Scientist: How does a nanobody grip a surface that mixes hydrophobic side chains, charges and exposed backbone, when burying a polar group without a partner costs energy? That is the problem on ClpS, the Clp protease adapter from Pseudomonadota.

The target sequence is: MSNWKELTESQQGTEELTKERVEEPPRYHVVLLNDDYTPMDFVVEVLRRFFNMDSEKATEIMLTIHYKGKARCGTYSAEIAETKVDQVVRYAAENQHPLQCSMEKA

The starting nanobody is: QVQLQESGGGLVQPGGSLRLSCAASGSISSFYNIGWYRQPPGKQREWVATITRSDNTVYADSVKGRFAISRDNAKNTVYLQMNDLKPEDTAVYYCNANRGSSKSWGQGTQVTVSS

Structure prediction before any mutation:
Amino acid sequence: MSNWKELTESQQGTEELTKERVEEPPRYHVVLLNDDYTPMDFVVEVLRRFFNMDSEKATEIMLTIHYKGKARCGTYSAEIAETKVDQVVRYAAENQHPLQCSMEKA
Amino acid sequence: QVQLQESGGGLVQPGGSLRLSCAASGSISSFYNIGWYRQPPGKQREWVATITRSDNTVYADSVKGRFAISRDNAKNTVYLQMNDLKPEDTAVYYCNANRGSSKSWGQGTQVTVSS
């Protein structure tokens, strides 16, 4: 309910503005984490393959993972994010790498 | 929030076996990767084995054929069966899982392989 979304009363006095906004489903970031064992080239391949990044962006994100410990790779609905995470960890294991991937609420 | 607790370490002779357990305070089906790592005395921590939510497994070369990772979702526990143990396997063994952007580590269990 409640009254927080008196919100922008100025323009939305028209609707109680609405249960749908309050009930919008949460979105999730898919995150890759550094592990010091997965080759950088493989991380680039994962980013291109599963997150539709071009080579320049994938390299930038891979370096962020390496130097900052993690990076957000995309933001999706819960169902799509889970699919992405499962695809990545399975692909990494099939290629003999311990790459860690997870998701967190946006 | 999720806690991991390793157990099963101890002193064993070369050629012996141990099974390590990593018990989680919550459902392990929420972890996409669970792994075992070890830290030998005076050395950096090194990766040992990983299991995915779909039961894919992968091992470091130094333990292939001797160690097996598995899990029991009903008990929220991951295992590391260690066979044909060698002095080089002496280390504190840790399990690790990631949830969100954070990694969860247990406190570790000591494995000592000595004659």
């Amino acid at each position: 309910m409640s009254n927080w979304k008196e919100l922008t009363e100025s323009q939305q006095g028209t609707e109680e503005l609405t249960k749908e906004r309050v009930e919008e489903p949460p979105r999730y970031h898919v995150v890759l984490l550094n592990d010091d064992y997965t080759p950088m080239d493989f991380v680039v391949e994962v980013l291109r393959r599963f997150f539709n990044m071009d080579s320049e962006k994938a390299t930038e994100i891979m370096l962020t993972i390496h130097y900052k410990g993690k990076a957000r790779c995309g933001t999706y609905s819960a169902e799509i994010a889970e699919t992405k995470v499962d695809q990545v960890v399975r692909y990494a294991a099939e290629n003999q790498h311990p790459l860690q991937c997870s998701m967190e609420k946006a | 929030q999720v806690q991991l607790q390793e157990s099963g370490g101890g002193l064993v002779q070369p050629g012996g076996s141990l099974r390590l357990s990593c018990a989680a305070s919550g459902s392990i089906s929420s972890f996409y990767n669970i792994g075992w790592y070890r830290q030998p005395p005076g050395k950096q921590r090194e990766w040992v084995a990983t299991i995915t939510r779909s039961d894919n497994t992968v091992y470091a070369d130094s333990v292939k054929g001797r160690f097996a990772i598995s899990r029991d979702n009903a008990k929220n526990t991951v295992y590391l069966q260690m066979n044909d143990l060698k002095p080089e396997d002496t280390a504190v063994y840790y399990c690790n899982a990631n949830r969100g952007s954070s990694k969860s580590w247990g406190q570790g269990t000591q494995v000592t392989v000595s004659s």

Colleague: All structures and outcomes here are computed, not measured. Numbering runs sequentially along each chain, without an antibody scheme. Each mutant is compared with the reference, the best design so far.

Scientist: What do the binder changes Y32L and V58F do?

Colleague: Predicted affinity decreases sharply. In CDR1, Y32 rests on the target's V85, D86, V89, S102 and M103, while V58 in CDR2 meets its Q96. The mutant has no reliable pose, so the cause is unclear.

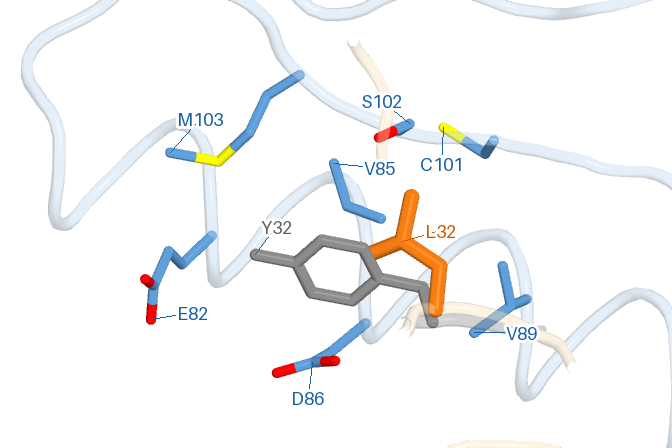
Y32L overlaid on the reference pose near target V85, V89 and M103, with old side chains gray, new ones orange and target residues blue. Throughout, dashed lines are the polar contacts of just the one model drawn; the description keeps to bonds found in a majority of the models.

Scientist: And Y32W with T52P?

Colleague: The calculation strongly disfavors them. Tryptophan reaches the target's E82 but leaves V85, D86 and V89. Proline in CDR2 keeps threonine's contact with target V89. Binder N33 and K103 also lose polar links, perhaps because the larger ring or stiffer loop disturbs the fit.

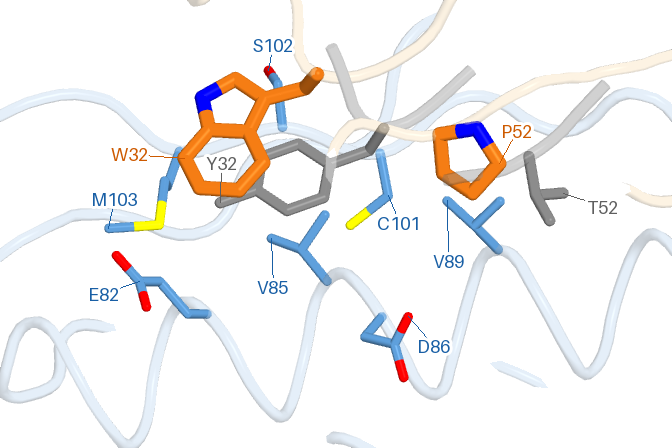
Y32W and T52P near target E82, V89, S102 and M103.

Scientist: What about R53H with K103Y?

Colleague: That mutant underperforms badly in silico. R53 forms a salt bridge with target D86, and K103 in CDR3 hydrogen-bonds to target Q100 and the N34 backbone. Losing these long, positive side chains may matter, but no dependable pose emerges.

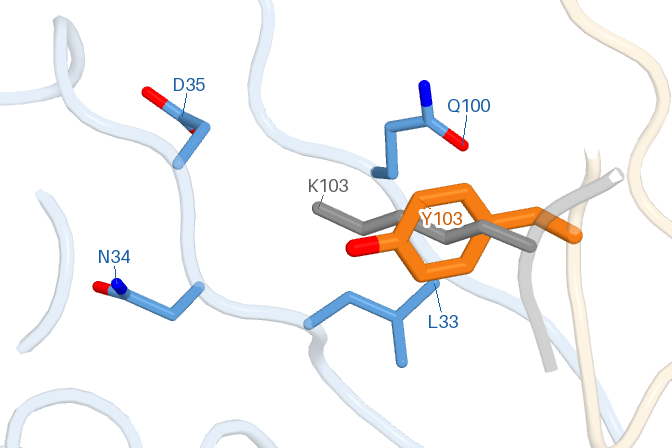
K103Y near target L33, N34 and Q100.

Scientist: Y32V with N98M?

Colleague: Predicted affinity decreases steeply. Methionine in CDR3 adds the target's Q100 and S102 to asparagine's contact with L33, but valine retains only V85 from tyrosine's broad footprint. The gain may not cover the loss.

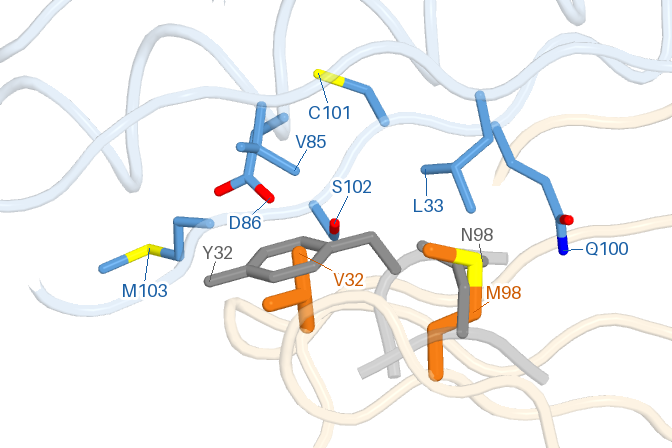
Y32V and N98M near target L33, V85, Q100 and S102.

Scientist: How do N98Q and S101T fare?

Colleague: They are heavily disfavored by the calculation. Glutamine leaves target L33 for Q100, S102 and the C101 backbone. Threonine keeps serine's side-chain hydrogen bonds to target K70 and E104, but loses the bond from its own backbone to E104. The contacts hardly explain so large a drop.

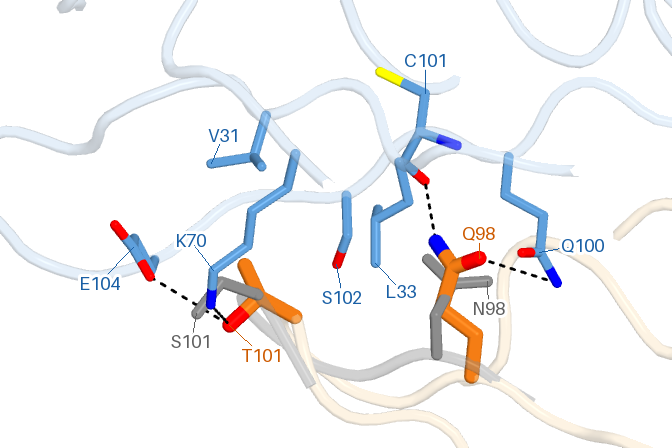
N98Q and S101T near target L33, K70, C101 and E104.

Scientist: Suppose CDR3 takes G100D and S101D.

Colleague: The mutant underperforms in silico. D101 forms a salt bridge with target K70 but loses E104, and D100 gives up glycine's backbone hydrogen bond to target S102. The acidic E104 may repel the added carboxylates.

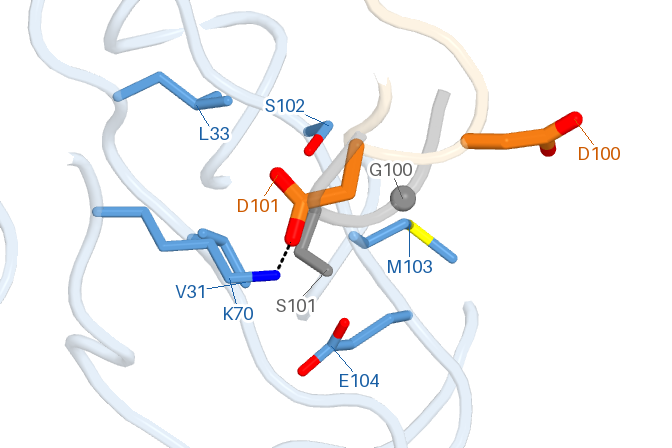
G100D and S101D near target K70, S102 and E104.

Scientist: And S101L alone?

Colleague: Predicted affinity decreases greatly, and the pose becomes uncertain. Leucine cannot replace serine's hydroxyl bonds to target K70 and E104, and its greasy bulk probably sits poorly between those charges.

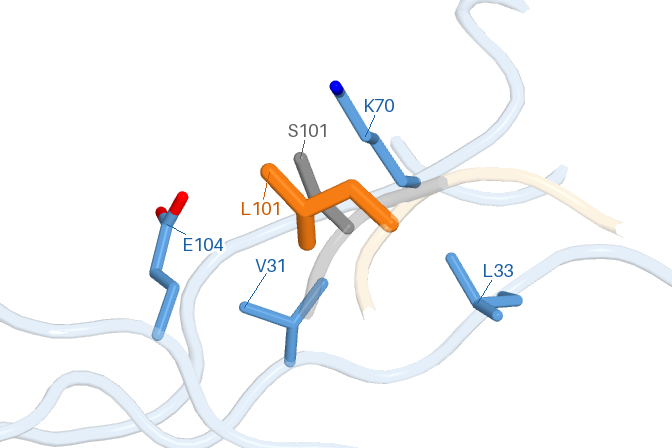
S101L near target V31, L33, K70 and E104.

Scientist: What happens with N96Y and G100S?

Colleague: The calculation disfavors them by a wide margin. In CDR3, N96 hydrogen-bonds to target Q100, and the G100 backbone to target S102. Both sites gain bulk, but without a trustworthy pose, crowding is only a guess.

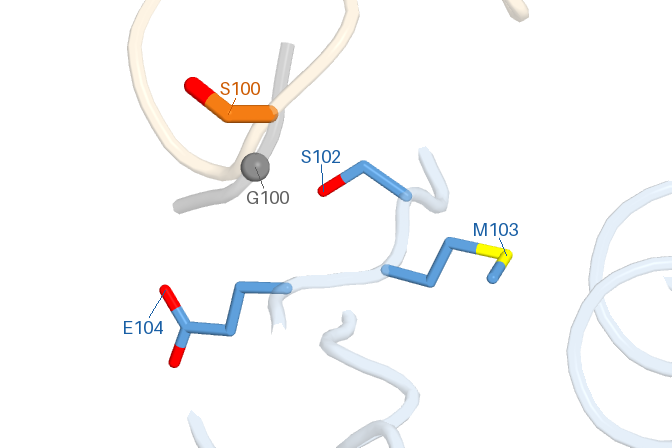
G100S near target S102, M103 and E104.

Scientist: What about N56L in CDR2?

Colleague: It outperforms in silico and becomes the reference. Asparagine only grazes the target's R90 and A93, whereas leucine lies against D86 and R90, plausibly covering their nonpolar carbons. The pose shifts: binder W47 gains target A93 and Q96, and binder S54 hydrogen-bonds to D86, while binder Y32 leaves V85.

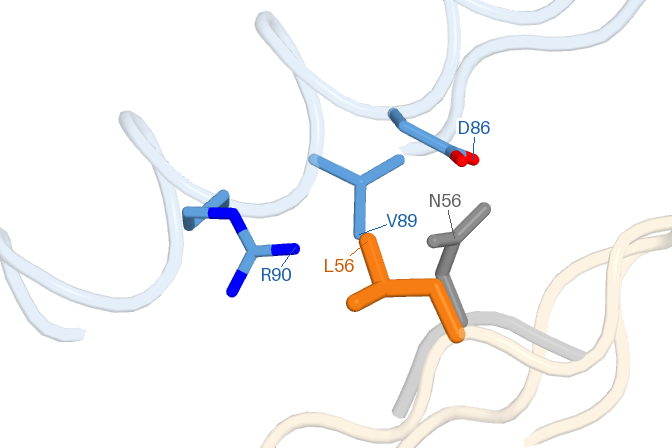
N56L near target D86, V89 and R90, with the old binder overlaid on the new pose.

Scientist: With L56 in place, what do Y32P and N33Q do?

Colleague: Predicted affinity increases, and both are carried forward. Y32 has no stable contact in the shifted pose, whereas proline settles on target S102 and M103. The longer Q33 keeps its contact with target Q100 and hydrogen-bonds to the C101 backbone. The binder's framework Y37 also bonds to Q100. Either change could be responsible.

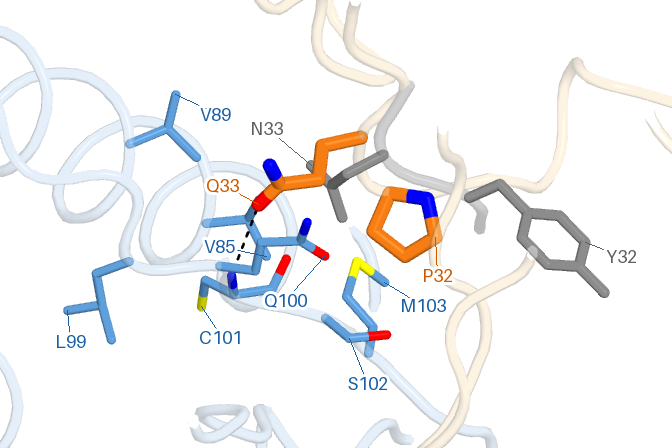
Y32P and N33Q near target Q100, C101, S102 and M103, with the old binder overlaid on the new pose.

Scientist: S54N with G100A?

Colleague: This pair underperforms severely in silico. Asparagine preserves serine's hydrogen bond to target D86, but alanine loses glycine's backbone bonds to target S102 and M103 and merely brushes K70. Disrupted pairing with that strand is a plausible cause.

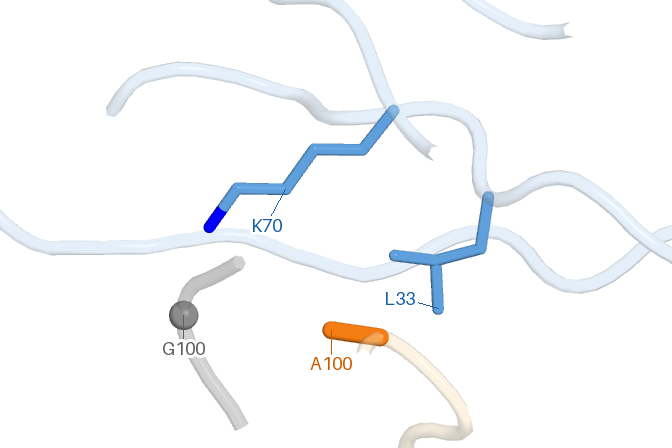
G100A near target L33 and K70, with the old binder overlaid on the new pose.

Scientist: And P32N with N98R?

Colleague: Predicted affinity decreases substantially. N32 trades proline's packing on target M103 for a bond to its backbone. R98 keeps target L33 but loses asparagine's hydrogen bonds to Q100, C101 and S102. Binder G100 also loses its link to M103, suggesting that CDR3 is displaced.

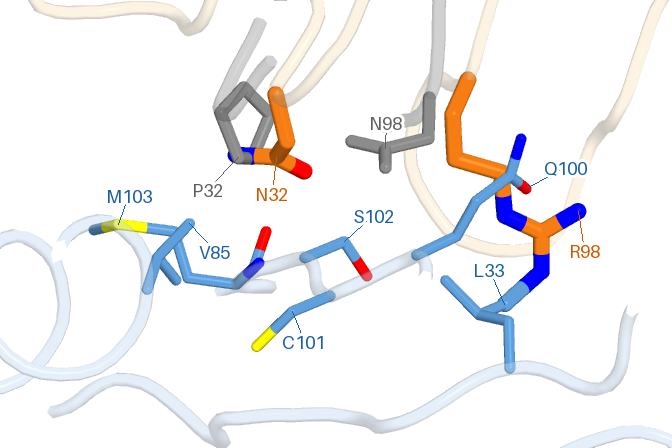
P32N and N98R near target L33, Q100, S102 and M103.

Scientist: How about N98V with S101G?

Colleague: The calculation favors this mutant, making it the reference. Valine keeps only target L33, and glycine gives up serine's packing on K70 and bond to E104. Binder K103 gains a hydrogen bond to target Q100. A compact hydrophobe and a flexible turn may fit better, though the contacts alone don't explain the gain.

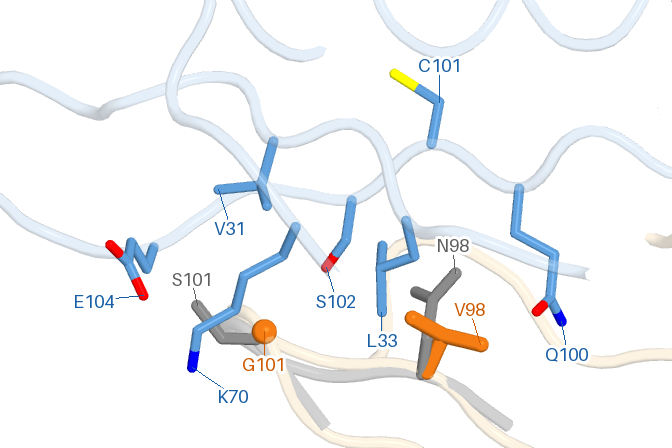
N98V and S101G near target L33, K70, Q100 and E104.

Scientist: What does N96K do to that reference?

Colleague: Predicted affinity decreases dramatically. Lysine still hydrogen-bonds to target Q100, but binder Q33 loses its packing there, and binder Y37 and K103 lose their bonds to it. The longer, charged side chain seems to disrupt the surrounding network.

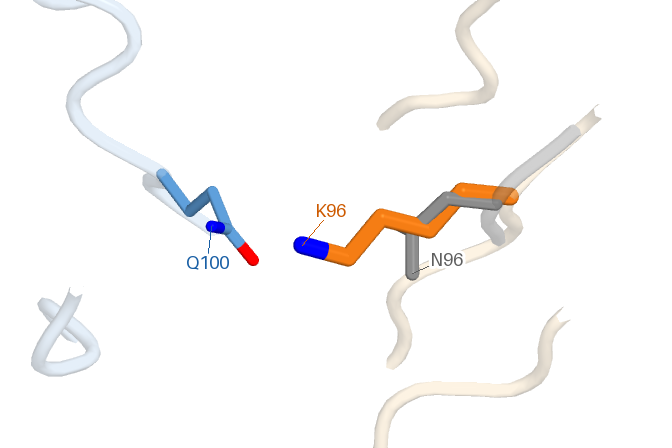
N96K beside target Q100.

Scientist: V98L with G100A?

Colleague: They underperform in silico. Leucine moves off target L33 onto Q100 and S102. Alanine keeps the backbone bond to target S102 but loses the one to M103. Extra bulk at either site may push the loop out of place.

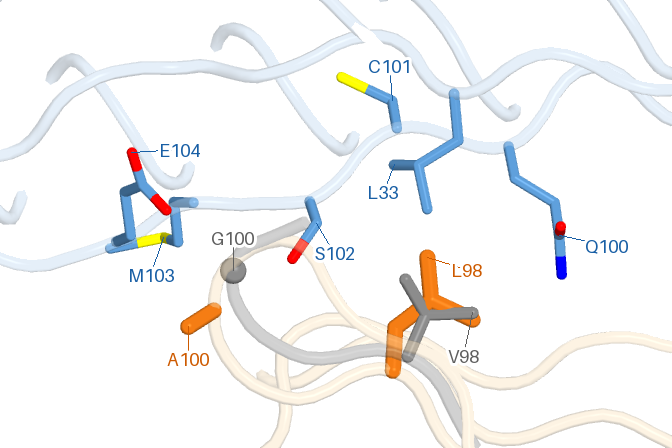
V98L and G100A near target L33, Q100, S102 and M103.

Scientist: And R99M in CDR3?

Colleague: Predicted affinity is essentially unchanged, so the reference stays. Arginine only skims target S102 and M103, and methionine skims S102, suggesting that this side chain contributes little.

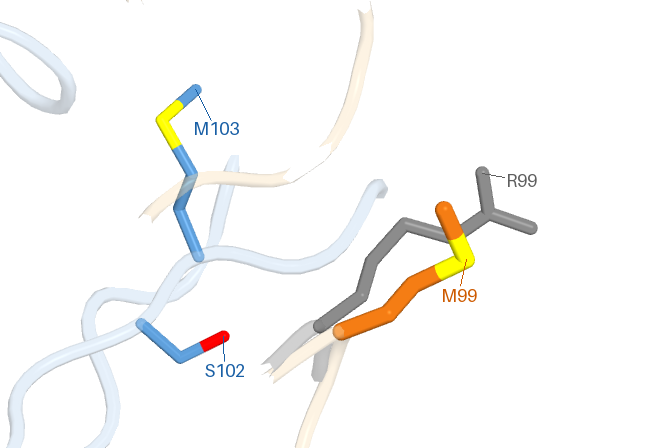
R99M near target S102 and M103.

Scientist: What about S54R with G100E?

Colleague: The calculation disfavors them. Arginine exchanges serine's bond to target D86 for a salt bridge with E82 and a hydrogen bond to T83. Glutamate keeps the backbone bond to target S102, but loses M103 and lies against E104, where like charges may repel.

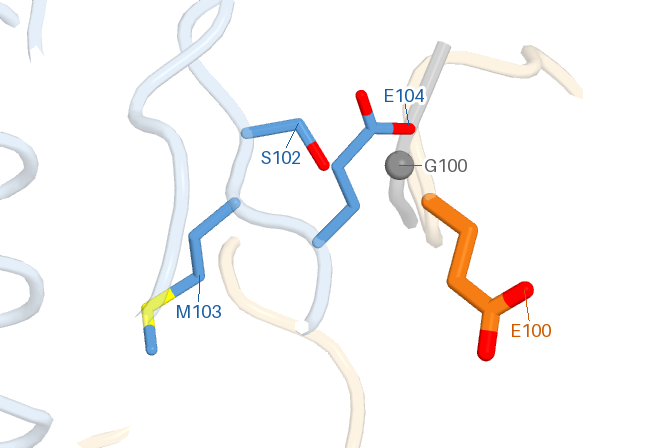
G100E near target S102, M103 and E104.

Scientist: Which design is best overall?

Colleague: The one carrying Y32P, N33Q, N56L, N98V and S101G. It far outperforms the start in silico, with a confidently predicted interface.

Its sequence is: QVQLQESGGGLVQPGGSLRLSCAASGSISSFPQIGWYRQPPGKQREWVATITRSDLTVYADSVKGRFAISRDNAKNTVYLQMNDLKPEDTAVYYCNAVRGGSKSWGQGTQVTVSS

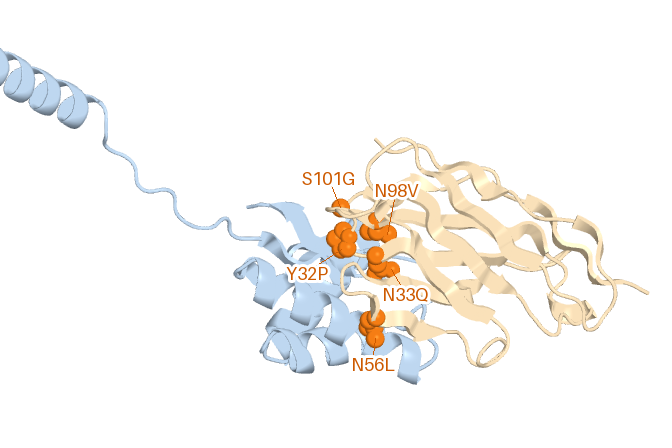
The final complex, with the target pale blue, the binder pale orange and side chains that differ from the start as orange spheres.

Scientist: So what does this target want from a binder?

Colleague: The predictions favor nonpolar cover on its helix, with binder L56 over D86, V89 and R90, and W47 and V58 on A93. The nearby acids take polar partners: binder R53 for E82, and T52 and S54 for D86.

Along the target's strand, they favor compact residues and backbone hydrogen bonds. Binder P32 rests on S102 and M103, Q33 bonds to the C101 backbone, and G100 pairs with S102 and M103. Binder V98 covers target L33, while Y37, N96 and K103 hydrogen-bond to target Q100.

They argue against leucine at binder position 101 and lysine at 96. More tentatively, since those changes come in pairs, avoid acids near target E104, larger replacements for binder V98, and any side chain on binder G100.